The target is an aspartyl protease family protein from Bacillaceae.

Target sequence: MELRVEDGLLIAKMGIEYQGKKLTLNNVLVDTGCSDSIFDTDLLAEIGLYVDYVNGMPTTMYGIGGKGEVCNQQIVNDLSIGGRVLNQFPLQLGITKDSYGFDGFIGLDFMMETNMVIDFSLIRSKL

Starting antibody Fv, numbered sequentially along each chain (H: heavy, L: light, target residues unprefixed): VH: QVQLVQSGGGLVQPGGSLRVSCAASGFSFRSSLMDWVRQAPGKGFEWVGRSISLLGIETTEYAASVRGRFTISRHTSEDLLYLELNTVKTEDTAVYFCARLRTSGGGSFVAAHGLDIWGQGTMVTVSS VL: DIQMTQSPSSVSASVGDRVIITCRASQGIYNLLAWYQQKPGRAPRLLIYDASTLQSGVPSRFSGRGSGTEFTLTINSLQPEDFATYYCQQYADGSFTFGGGTKVEIK

Here is the predicted structure of the unmutated complex.
């Protein structure tokens, strides 16, 4: 995945893949201040990963903007995000693009599951 | 222990103003969603509004029936939530409850699961 | 706003009876529904959230079911302390709405 800083935010450009279908996400917020990763329902539907109305767990989620948004937590398998394959991973699906202008949010759950390393030397000189 | 302790209330004339206070303890108030809910005598509940505090950023939402007349605010360093009732009407007569919205997750987004901790209630009577 | 309709408005029952309270939403709310108990002159107590999840410290004789638009609260062996008014509440919309309440009276 490719990282950049835009308007003071850490943004990722990454590929996603499911069942042989691929999509590039250009505006994924990398947010160490968020426990849960959320990806846009319409974008995941483009690669055949649909909201699971039977086994999913809907929740009303509140962000900093204050409006409640219904998301669906569901277990995903064989989903590649940023070159890392997720199995038995609880992922939130929500309307992030229209609500927040992001294709998704990468939180601590994904970072810890994948042992993600953020190298600021590849973005700007560091500390 | 987690609790909400309310104070204030009483009699107020139509068109007047009154403040109800809610003191929080036993949880992270600065990272909380707090609601005001009222119950008119012998009636059910009406949601009044919400104060959302995530990552130290505060936003508010109001029911249409009180928007523009009521103000929800916090004194976050003192763990205090306020409801200011302005331009009150007789239909604002109710017991006012502060309540915490139960949440899961953390940080920039939280998931809501109903109102799990309630204050004891504060009676506001609007009478000429 | 999402309208919440509760029935019955009251029920008289004996200790040990099974009591069923119904709540209907005017549109789909998934499982985003809570049940509260309120005794006279007191604040409500959360019993059940997410339609069926029991709040900590609530006796197991309380259970919730349903999704979409139809929900039930069941009290499986009514106890003297269960004399109260019960309310459902939706949180699928930021503008929370409550049912009209069901008063449970002990015969």

Every structure and binding outcome here comes from computation, not experiment.

The first mutant pairs H:L55V with L:Y30K and is predicted to be detrimental to binding. It shortens a hydrophobic side chain in CDR-H2 and swaps a CDR-L1 ring for a positive charge. Neither it nor the starting antibody has a reliable pose, so contacts cannot explain the loss.

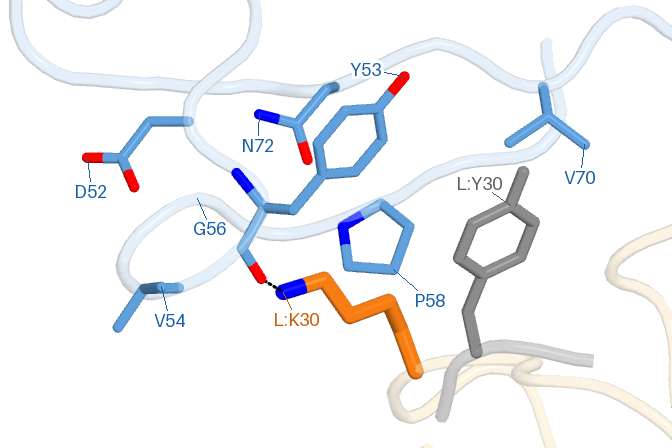
L:Y30K near the target's Tyr53, Pro58 and Val70, with the old side chain gray, the new one orange and target residues blue. The close-ups each come from a single predicted structure, whose polar contacts are dashed; the text goes by what most predictions agree on, which may be fewer bonds.

Combining H:G107V, L:Y30L and L:L32N is expected to impair binding. CDR-H3 gives up a flexible glycine, while CDR-L1 loses a ring and gains an amide. The binding mode remains too uncertain to say which matters.

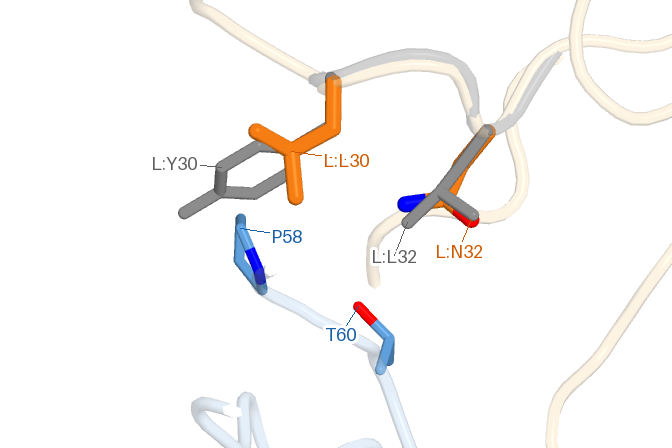
L:Y30L and L:L32N near the target's Pro58 and Thr60, with the old binder overlaid on the new pose.

With L:L32R alone, the modelled interface is likely worse than that of the parent sequence. CDR-L1 may prefer leucine to a long, charged side chain here, but there is no dependable structure to show why.

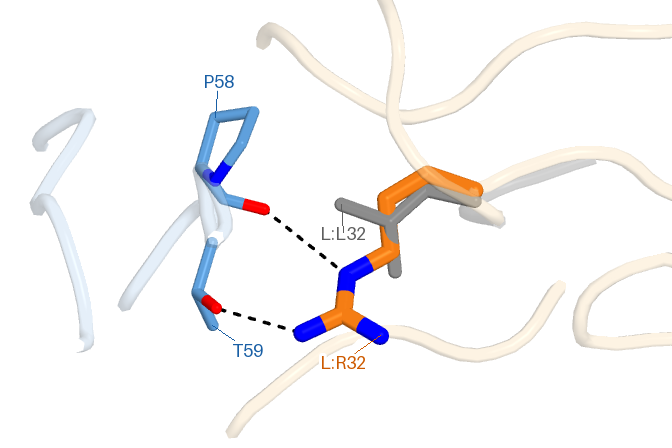
L:L32R near the target's Pro58 and Thr59, with the old binder overlaid on the new pose.

The binding prediction for H:G106R with H:F109Y is a loss. These edits add a bulky cation and a hydroxyl to CDR-H3, again without a trustworthy pose. The starting antibody remains the parent sequence.

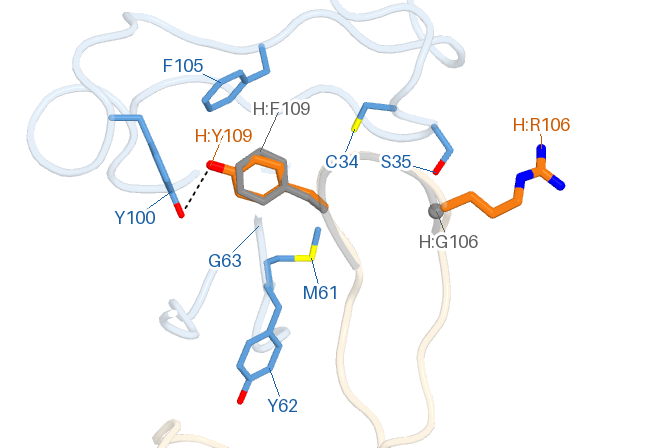
H:G106R and H:F109Y near the target's Cys34, Ser35, Met61, Tyr62 and Phe105.

For binding, H:F109M with H:V110I is predicted to be beneficial, and both edits are carried forward. A credible pose now appears. In CDR-H3, H:Met109 nestles among the target's Cys34, Ile38, Met61, Tyr62, Tyr100 and Phe105, while H:Ile110 forms a backbone-to-backbone hydrogen bond with Tyr62. Flexible methionine may fit this largely hydrophobic pocket better than a rigid ring, though the two edits cannot be separated here.

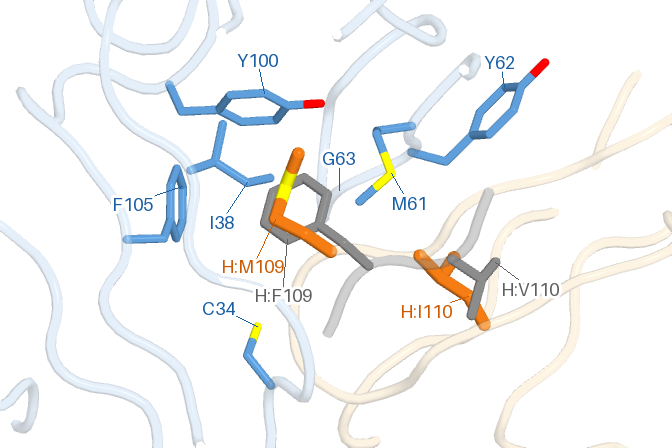
H:F109M and H:V110I with the target's Ile38, Met61, Tyr62, Tyr100 and Phe105.

Making H:I110V and L:A92K together is expected to make no difference to binding, and the parent sequence stays. H:Val110 keeps the main-chain bond to Tyr62, which needs no particular side chain. In CDR-L3, L:Ala92 only grazes Thr60 and Val70, whereas L:Lys92 bonds to Thr60 through its backbone. Elsewhere, H:Arg50 gains a hydrogen bond to Tyr62 and H:Met109 reaches Gly63, but L:Leu32 leaves Val70.

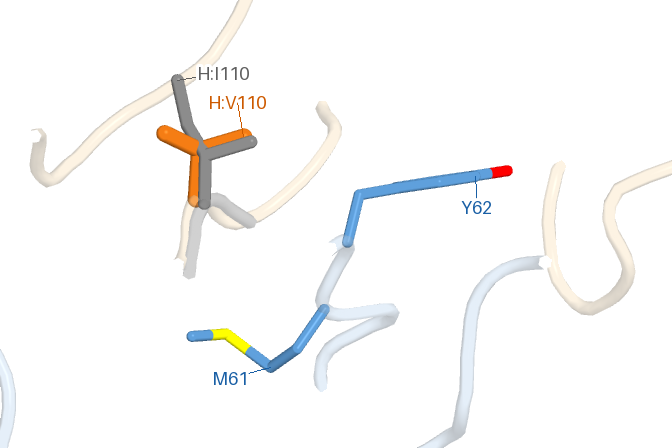
H:I110V beside the target's Met61 and Tyr62.

With H:R50Y and L:Y91S, the modelled interface is likely far worse than that of the parent sequence. Beforehand, H:Arg50 in CDR-H2 rests against Tyr62 and the backbone of L:Tyr91 in CDR-L3 bonds to Thr60. Afterwards, the antibody can no longer be placed reliably. Either original side chain may help hold the binding loops in shape.

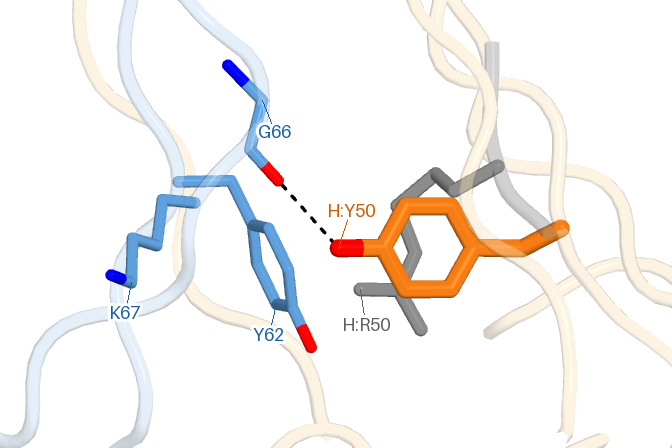
H:R50Y near the target's Tyr62, Gly66 and Lys67.

The prediction for H:H113Y is a large gain in binding, and this mutant becomes the parent sequence. Histidine at this CDR-H3 position only brushes the target's Thr59, while tyrosine lies against it. The larger ring plausibly covers more of that strand, and as the only edit it earns the credit.

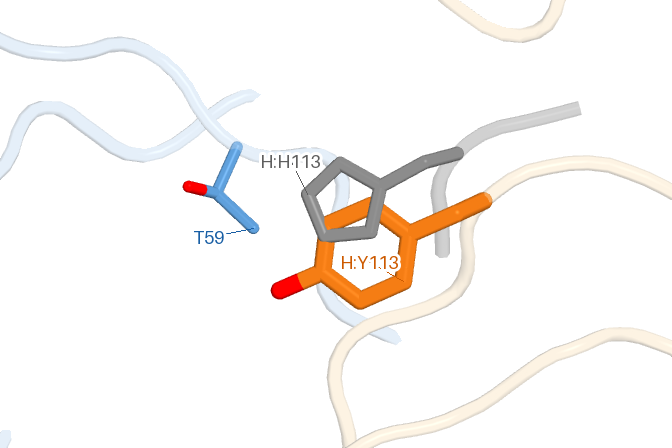
H:H113Y beside the target's Thr59.

Together, H:G106T and L:Y30K are predicted to be highly detrimental to binding. H:Gly106 skims Gly33, Cys34 and Ser35, and threonine adds hydrogen bonds to Gly33 and Ser35. L:Lys30 meets Pro58 and Val70, as tyrosine does. H:Leu54 gains contact with Ile64 and L:Leu32 with Thr59, but H:Ile110 loses its packing against Tyr62 and H:Tyr113 against Thr59. The new bonds may come at the cost of shifting CDR-H3, or lysine may suit a nonpolar patch poorly.

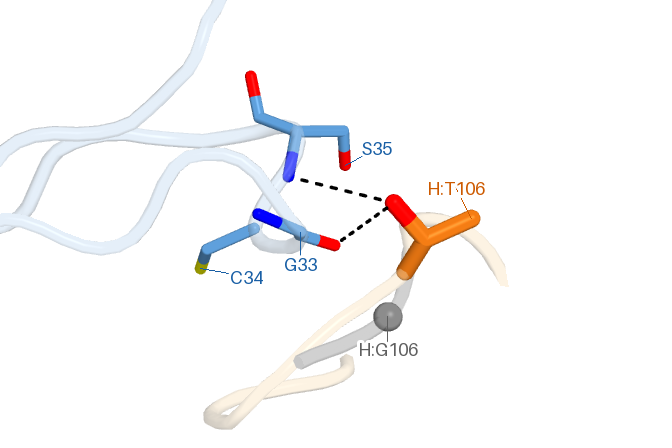
H:G106T beside the target's Gly33, Cys34 and Ser35.

The combination of H:S31D, L:Y30F and L:A92K is predicted to improve binding, and all three are kept. The CDR-H1 position makes no lasting target contact as serine or aspartate. L:Phe30 stays on Pro58 and Val70, a nonpolar patch that may have no use for tyrosine's hydroxyl. L:Lys92 again replaces a glancing contact with a backbone bond to Thr60, and L:Leu32 again leaves Val70. The gain cannot be assigned to any one edit.

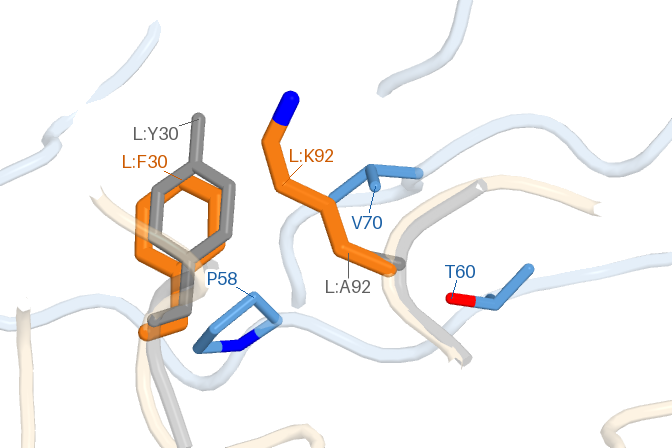
L:Y30F and L:A92K with the target's Pro58, Thr60 and Val70.

The computed interface for H:L33M is likely worse than that of the parent sequence. Both side chains reach from CDR-H1 to Tyr62, but their neighbours rearrange. H:Ile52 picks up Tyr62, H:Leu54 picks up Ile64 and H:Met109 picks up Cys34. Meanwhile H:Leu55 comes off Ile64, and H:Leu101 and H:Ile110 stop packing against Tyr62. Branched leucine may organize this cluster better.

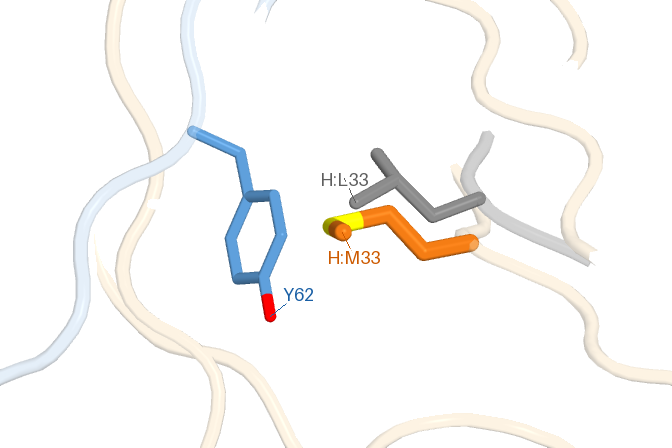
H:L33M beside the target's Tyr62.

For H:S53N, the binding prediction is no change, and the edit is not kept. Neither polar side chain engages the target consistently from this CDR-H2 position, which may explain the tolerance. Neighbouring H:Leu54 gains contact with Ile64 without evident benefit.

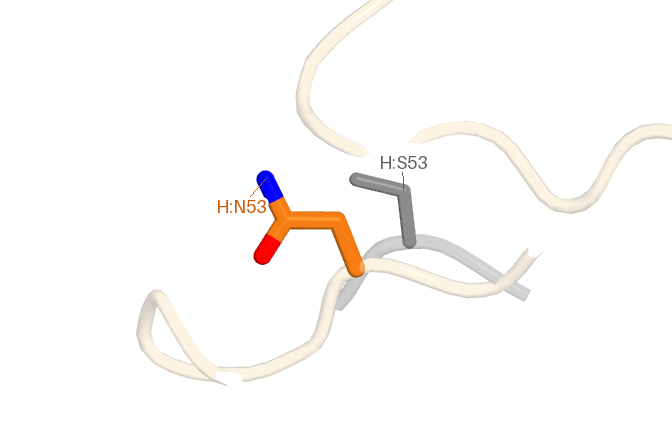
H:S53N, with no target residue close enough to draw.

For binding, H:L55I with H:G107Y is expected to be strongly detrimental. H:Leu55 sits against Ile64, which isoleucine hardly reaches, although H:Leu54 moves in. H:Tyr107 keeps glycine's backbone bond to Gly33 and adds packing there. The backbone of H:Gly106 gains a bond to Ser35, while that of H:Ser108 switches from the target's Asp31 to Gly33. A bulky ring may push this stretch out of position, though the weaker Ile64 contact could also contribute.

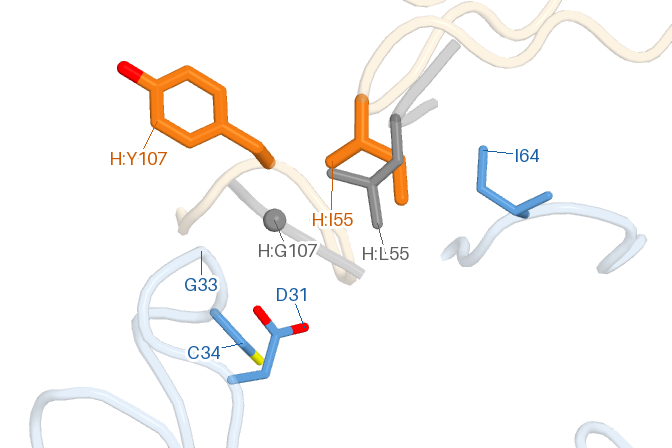
H:G107Y and H:L55I with the target's Asp31, Gly33, Cys34 and Ile64.

Combining H:M109F, L:F30Y and L:K92R is predicted to impair binding. H:Phe109 occupies methionine's pocket and also touches Gly63, L:Tyr30 stays on Pro58 and Val70, and L:Arg92 keeps the backbone bond to Thr60. H:Ile110 loses its packing against Tyr62, perhaps nudged by the adjacent ring, but otherwise the contacts explain little.

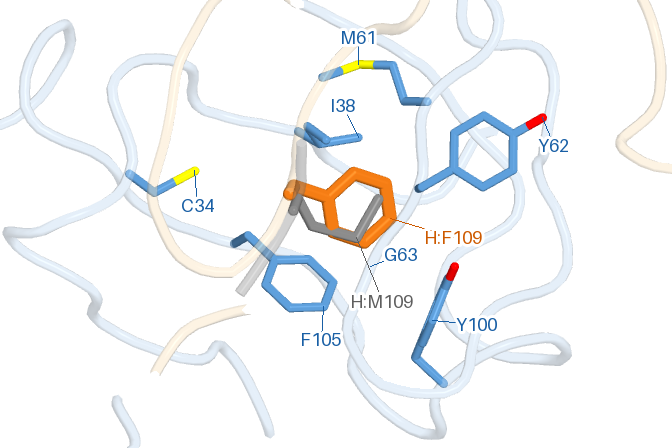
H:M109F among the target's Ile38, Met61, Tyr62, Gly63, Tyr100 and Phe105.

The best design overall carries H:S31D, H:F109M, H:V110I, H:H113Y, L:Y30F and L:A92K. It is predicted to bind far better than the start, with moderate confidence in the modelled interface.

Final sequence: VH: QVQLVQSGGGLVQPGGSLRVSCAASGFSFRDSLMDWVRQAPGKGFEWVGRSISLLGIETTEYAASVRGRFTISRHTSEDLLYLELNTVKTEDTAVYFCARLRTSGGGSMIAAYGLDIWGQGTMVTVSS VL: DIQMTQSPSSVSASVGDRVIITCRASQGIFNLLAWYQQKPGRAPRLLIYDASTLQSGVPSRFSGRGSGTEFTLTINSLQPEDFATYYCQQYKDGSFTFGGGTKVEIK

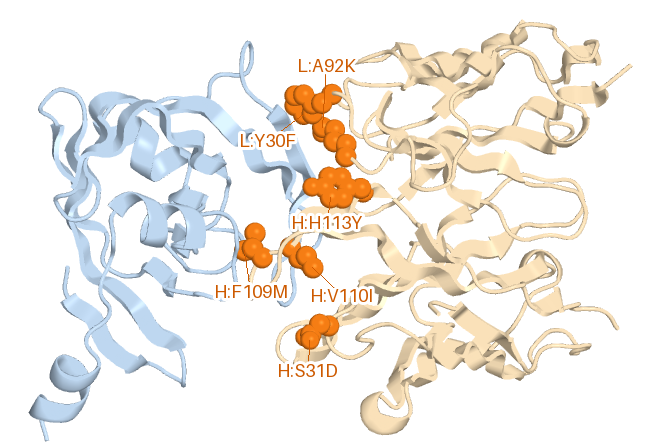
The final complex, with the target pale blue, the binder pale orange and side chains that differ from the start as orange spheres.

Against this target, the predictions favor an interface built around CDR-H3. H:Met109 supplies a flexible hydrophobic side chain for the pocket lined by Ile38, Met61, Tyr62, Tyr100 and Phe105. H:Tyr113, the best-supported single choice, lays a large ring on the target's Thr59. The backbones of H:Gly107, H:Ile110 and H:Ala112 pair with Gly33, Tyr62 and Thr60 respectively, and small, polar H:Ser108 bonds to the target's Asp31.

Around that core, the favored design encloses Tyr62 with H:Leu33, H:Arg50, H:Leu101 and H:Ile110, and covers Ile64 with aliphatic H:Leu55 and H:Ile57. The light chain offers the nonpolar ring of L:Phe30 to Pro58 and Val70, plus backbone bonds from L:Tyr91 and L:Lys92 to Thr60 and from L:Gly94 to Lys67.

The predictions discourage enlarging H:Gly106 or H:Gly107, putting lysine in place of L:Phe30, making L:Leu32 polar, or replacing H:Arg50 and L:Tyr91, though most of that evidence comes from combined edits. They also favor preserving the fit around Tyr62 over collecting new contacts: every mutant in which H:Ile110 visibly loses its packing there is predicted to bind worse, whatever it gains elsewhere.